# Nanobody variants against a ribosomal subunit interface protein

The target is a ribosomal subunit interface protein from an unclassified Alkalinema, possibly just one domain of it.

Target sequence: MQVPLQIISRSFSVTPAIETAIQEKVEKLTQFFDRITNCRVTLESTAGRHQQGNLYQVRIDLSVPGKEIIVNRNSDADHSHEDLYVAIRDSFDAAKRQLQDYVALRQA

Starting nanobody, numbered sequentially along the chain: QVQLQESGGGLVQAGGSLRLSCAASGNTDSIYPMGWYRQAPGKEREFVAAIFRSGYTRYADSVKGRFTISRDNAKNTVYLQMNSLKPEDTAVYYCASDFGDYWGQGTQVTVSS

The two are predicted to dock like this:
Amino acid sequence: MQVPLQIISRSFSVTPAIETAIQEKVEKLTQFFDRITNCRVTLESTAGRHQQGNLYQVRIDLSVPGKEIIVNRNSDADHSHEDLYVAIRDSFDAAKRQLQDYVALRQA
Amino acid sequence: QVQLQESGGGLVQAGGSLRLSCAASGNTDSIYPMGWYRQAPGKEREFVAAIFRSGYTRYADSVKGRFTISRDNAKNTVYLQMNSLKPEDTAVYYCASDFGDYWGQGTQVTVSS
């Protein structure tokens, strides 16, 4: 079953490659835990035009029984044009950890 | 960098039982959730069972009541006890860890009628 996924981009356009990367990350979570009912990913790039590189913020909202699990992470300013994919990866790694904590607390 | 090694597959008569093992090695600090998937010829890989670090377990509907996932934390090993086996359980069974970031090479289970 496919979990509803909403990707919201503020200040830049989501490419098909970014969309696919996020979809694959969500699919991995839902294959192991089948009680996720919705996922929203919010992406923002803040203006770094007068500085090195862009700053990216990635927010993940996972709807699970009884709560929303929220991951809200920034990439540090870095000189790599790959920061968005790294920010997405790191945010989903945090989501994996929070999901395991959620399961541990609601073990019944 | 986790290595997963499955064992315990083989040929078994319908109605019989097998126990699969999956031993994790390498960086085992975070191997959970661990689970089993299977793939029959010409079909997509499908979820079978998983166990989370807390002990929470999840089963596919097709195996619920017949298969049991368990673990030995001292050995970083999970087990899949498969009872009341049917020919449709014939597949290569794969162990996976960390939400499917690591996979074993698979072990063949063949259930004859």

All structures here are models, and the binding effects are predicted from their interfaces rather than measured.

## 1. What do S54G and D98S do to the starting design?

Predicted affinity decreases. In CDR2, S54 rests against target A104, whereas glycine only grazes Q107. In CDR3, serine cannot keep the salt bridge from D98 to target K96. Either loss could be responsible. The starting design remains the template, the best design so far, on which each variant is built.

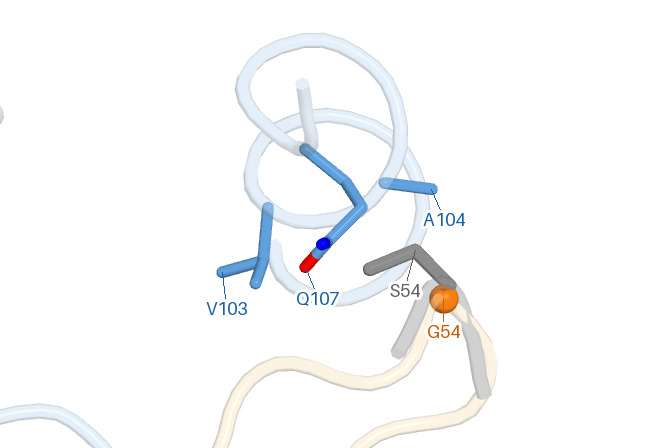
S54G near target V103, A104 and Q107, with the old side chain gray, the new one orange and target residues blue. In every panel, a dashed line is a polar contact in that particular model; the discussion ignores those that don't recur across predictions.

## 2. How does the template respond to P33L and F99L?

The calculation strongly disfavors the pair, and no reliable complex emerges. P33 in CDR1 lies against target F32 and Q100, while F99 in CDR3 reaches L29, F32, K96, L99 and Q100. Leucine is hydrophobic too, but may replace neither proline's rigidity nor phenylalanine's broad face.

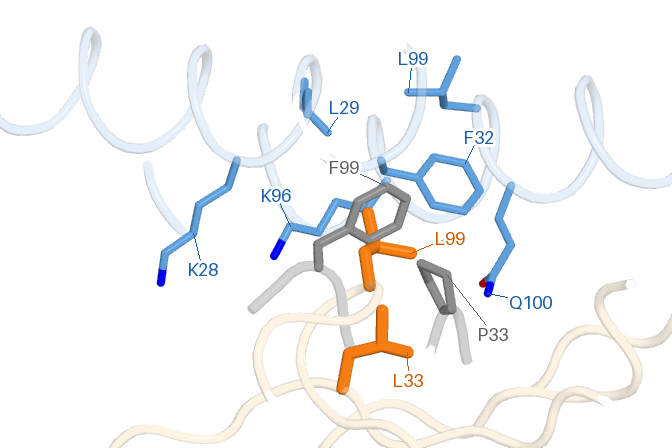
P33L and F99L with target L29, F32, K96, L99 and Q100.

## 3. What follows from P33A and F52A?

Predicted affinity falls sharply, and the binder's placement becomes uncertain. F52 in CDR2 covers target F32, F33 and V103, a hydrophobic patch that adjoins the contacts of binder P33. Two alanines probably leave much of this surface uncovered.

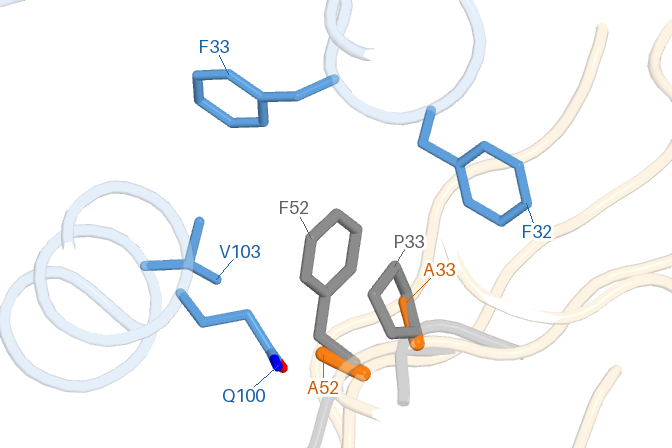
P33A and F52A laid onto the template's pose, with target F32, F33, Q100 and V103.

## 4. How do Y56F and D101Y fare?

This variant is heavily disfavored and has no dependable model. Phenylalanine keeps the CDR2 ring that meets target F33 and V103, dropping only a hydroxyl. Tyrosine at binder position 101 removes the CDR3 salt bridges to target K28 and K96. That seems the larger disruption, though the substitutions are not tested separately.

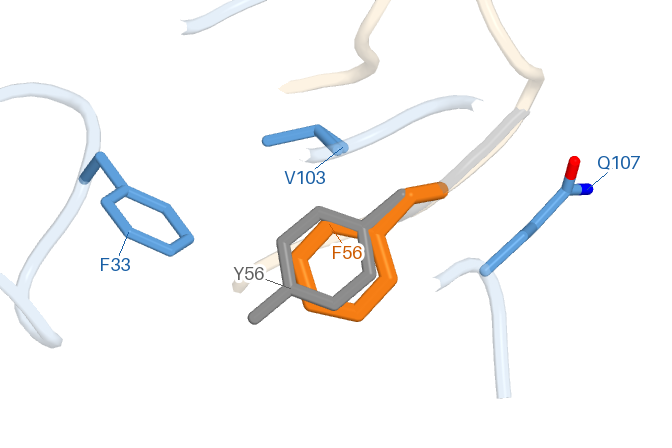
Y56F laid onto the template's pose, with target F33, V103 and Q107.

## 5. What is the effect of Y56W and G100S?

Predicted affinity increases. The larger W56 ring keeps target F33 and V103 and extends to Q107. In CDR3, G100 only brushes target K28 and F32, while serine settles against F32. Either added contact could help, and both substitutions enter the template.

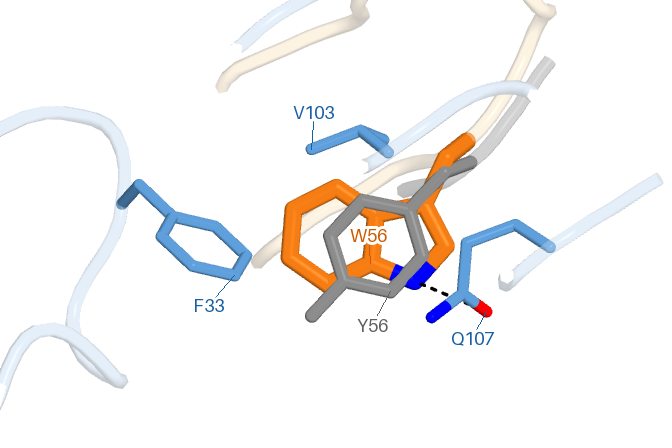
Y56W with target F33, V103 and Q107.

## 6. What happens with F52Y and R53Y in CDR2?

A large decrease in affinity is predicted, with no trustworthy binding geometry. Y52 brings a hydroxyl to a largely hydrophobic site formed by target F32, F33, Q100 and V103. R53 has a backbone hydrogen bond to target Q100 and a salt bridge to target D101, and tyrosine cannot supply that charge. Either change might explain the result.

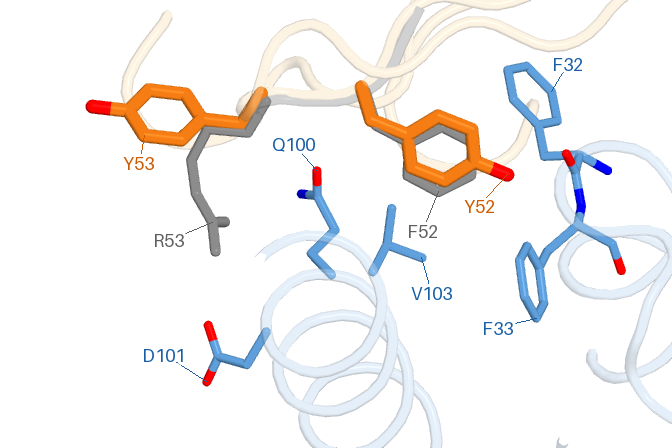
F52Y and R53Y laid onto the template's pose, with target F32, F33, Q100, D101 and V103.

## 7. Where do Y32W and R58N take the design?

The calculation favors them, and both join the template. W32 in CDR1 keeps the backbone hydrogen bond to target Q100. In CDR2, N58 gives up arginine's salt bridge to target D34 but still touches that residue and hydrogen-bonds to the Q31 backbone. Framework F47 gains contact with target Q31 and F32, while R53 loses its links to target Q100 and D101. Neither salt bridge therefore appears essential.

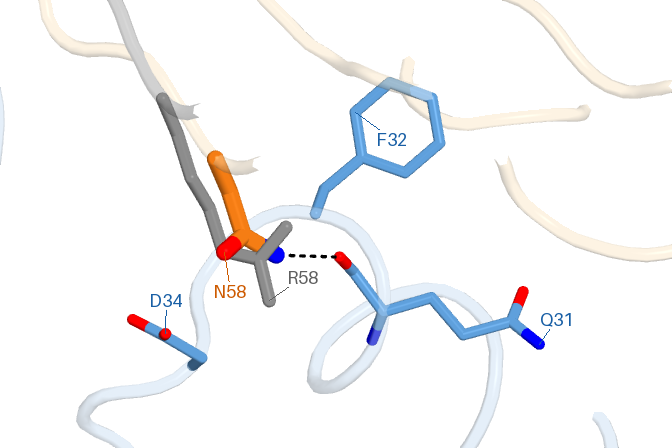
R58N with target Q31, F32 and D34.

## 8. What comes of W56M and F99W?

Affinity is predicted to decrease, so the template stays. M56 still meets target F33, V103 and Q107. W99 keeps phenylalanine's partners and adds a hydrogen bond to target Q100, although binder F52 loses touch with that residue. The contacts do not clearly explain the decline.

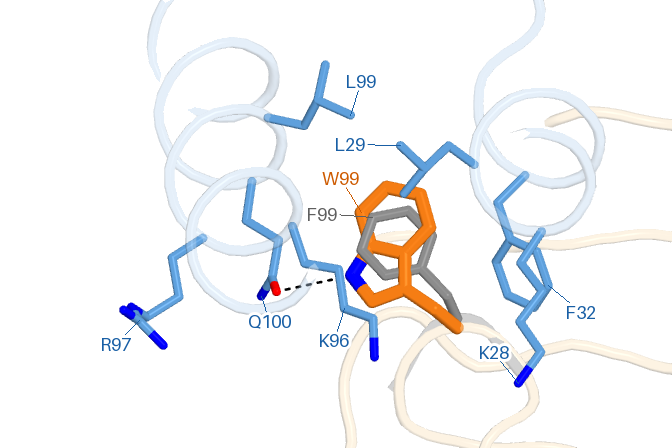
F99W with target K28, L29, F32, K96, L99 and Q100.

## 9. How does CDR2 take G55Y and N58Q?

The variant is strongly disfavored, and the modelling settles on no clear arrangement. G55 hardly reaches target Q107, but glycine may permit a turn that tyrosine strains. Glutamine lengthens residue 58 by one carbon, which could misplace the amide that bonds to the target Q31 backbone.

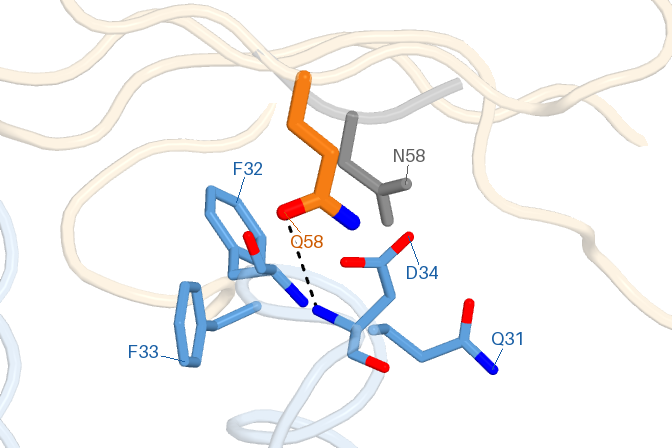
N58Q with target Q31, F32, F33 and D34.

## 10. What do S30L and A50V change?

They lower predicted affinity. S30 in CDR1 skims target R97, and leucine finds no lasting partner. V50, in CDR2, touches target F32 as alanine does. A hydrogen bond from N58 to target D34 appears, but framework Y37 loses target Q31, and F47 loses both Q31 and F32. The branched valine may push this framework face away.

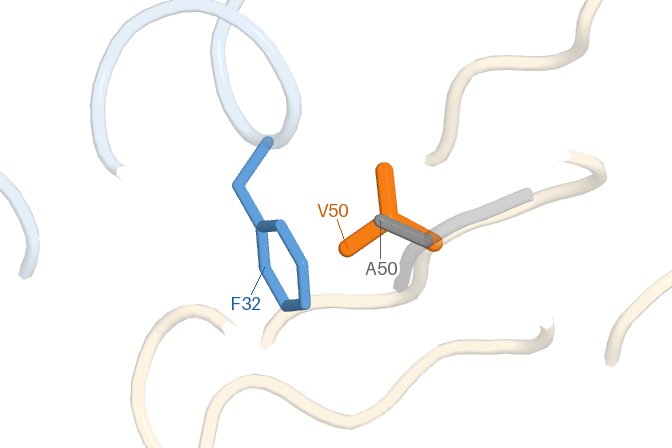
A50V beside target F32.

## 11. What results from S30K and W56Y?

Predicted affinity rises, and this variant becomes the template. The restored Y56 gives up target Q107 but keeps F33 and V103 and now hydrogen-bonds to D34. Binder S54, D98 and F99 gain contacts with target A104, K96 and K28, respectively. K30 sits near the like charge of target K96, so its own contact offers no explanation. The gain may come from Y56 or from the wider adjustment.

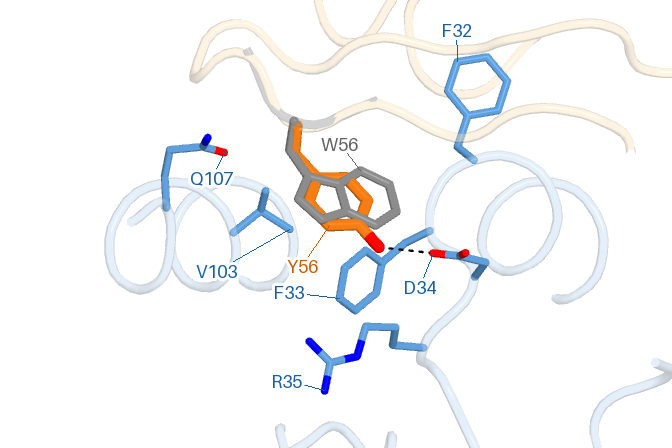
W56Y with target F33, D34, V103 and Q107.

## 12. How do P33F and F52L affect the complex?

Predicted affinity drops steeply, and the binder adopts a different pose. Binder F33 makes no stable contact, while L52 lies against target T20 and E24, away from the original hydrophobic patch. Enlarging one residue and shrinking the other plausibly spoils their joint fit around target F32.

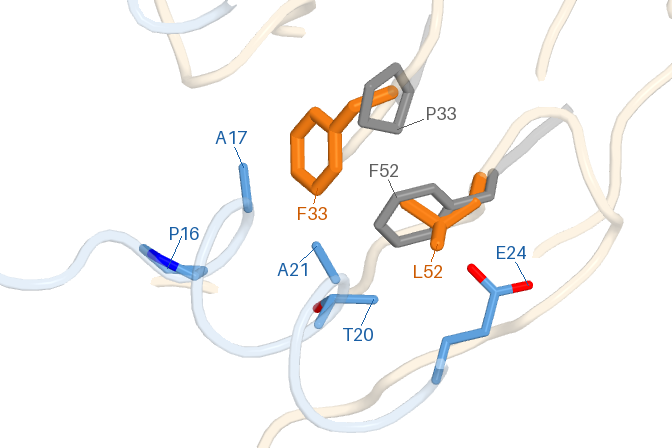
P33F and F52L, with the template laid onto the new pose near target T20 and E24.

## 13. What does the calculation make of A50E and D98Y?

It strongly disfavors them and cannot place the binder with confidence. Glutamate puts a charge where alanine meets the ring of target F32, and burying it is probably costly. Tyrosine removes the D98 salt bridge to target K96, also lost in the disfavored variant 1.

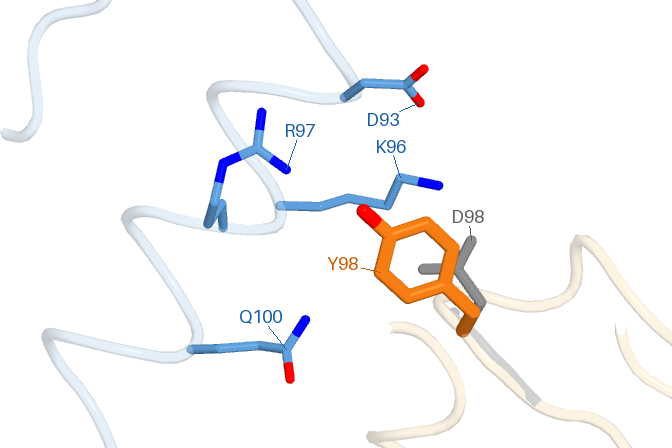
D98Y laid onto the template's pose, with target D93, K96, R97 and Q100.

## 14. What happens when G55Q accompanies S100P?

Computed affinity decreases. Residue 55 has no persistent target contact before or after. P100 keeps target F32 and adds K28, and D98 gains a backbone hydrogen bond to target K96. However, D98 fits less closely against that lysine, and F52 loses target Q100. Altered loop geometry from either substitution may outweigh the gains.

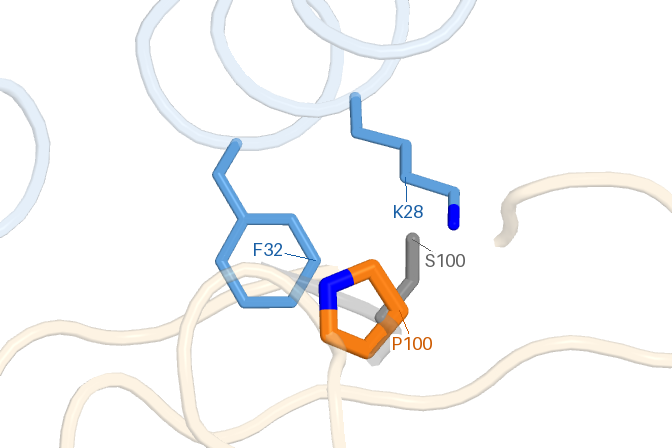
S100P with target K28 and F32.

## 15. How do P33S and S54K compare with the template?

The pair is strongly disfavored, leaving the complex poorly defined. Serine replaces the proline ring against target F32 and Q100 with a small polar group. Lysine brings length and charge to the spot where S54 meets target A104 and Q107. Either could disturb the fit.

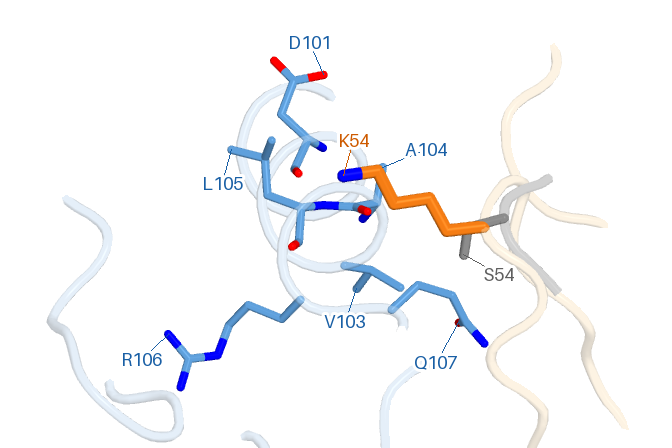
S54K laid onto the template's pose, with target V103, A104 and Q107.

## 16. What is the outcome of P33L with F99I?

Predicted affinity decreases greatly, without a credible docked structure. F99 now spans target K28, L29, F32, K96, L99 and Q100, which a branched aliphatic chain is unlikely to cover. As in variant 2, however, P33L also removes the proline beside target F32, so the effects cannot be separated.

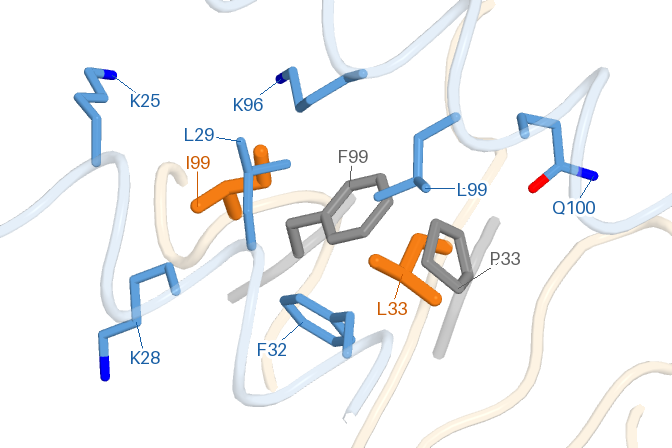
P33L and F99I with target K28, L29, F32, K96, L99 and Q100.

## 17. What do A50F and N58Q produce together?

The calculation puts this variant far below the template and yields no convincing complex. Phenylalanine probably crowds target F32, where alanine fits. Q58 may again overshoot the target Q31 backbone, though neither variant containing it isolates its effect.

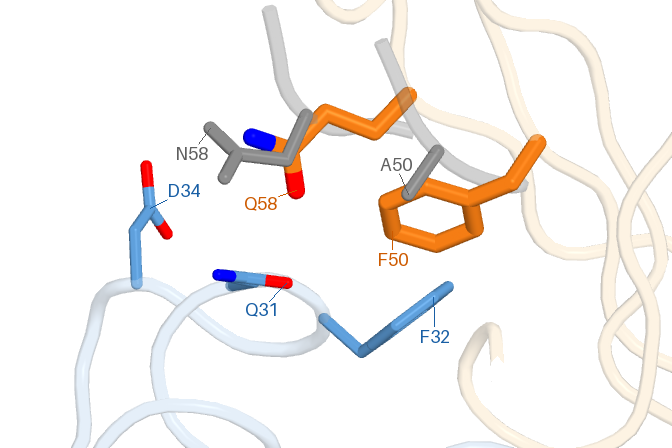
A50F and N58Q with target Q31, F32 and D34.

## The resulting design

Variant 11 is the best overall, with a confidently modelled interface and much higher predicted affinity than the start. It carries S30K, Y32W, R58N and G100S.

Final sequence: QVQLQESGGGLVQAGGSLRLSCAASGNTDKIWPMGWYRQAPGKEREFVAAIFRSGYTNYADSVKGRFTISRDNAKNTVYLQMNSLKPEDTAVYYCASDFSDYWGQGTQVTVSS

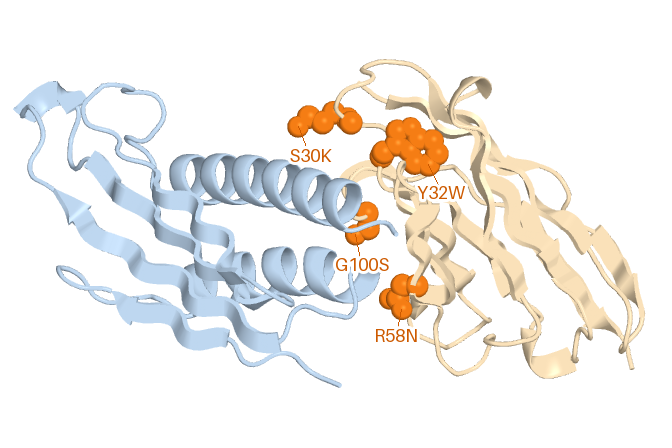
The final complex, with the target pale blue, the binder pale orange and side chains that differ from the start as orange spheres.

## What does this target want from a binder?

The predictions favor close hydrophobic coverage of target F32 and its neighbors, provided by binder P33, F52 and F99, a small A50, and framework Y37. An aromatic residue at binder position 56 suits target F33 and V103, with tyrosine and tryptophan each appearing in a favored variant.

Around this core, the calculation favors keeping binder D98 and D101 opposite target K96, with D101 also reaching K28. The short amide of N58 suits the target Q31 backbone, while small serines at 54 and 100 fit beside target A104 and F32.

The predictions argue against replacing binder P33, F52 or F99, adding bulk or charge at 50, removing the CDR3 aspartates, lengthening N58 or giving up G55. Because every variant changes two positions, these preferences remain inferences from pairs.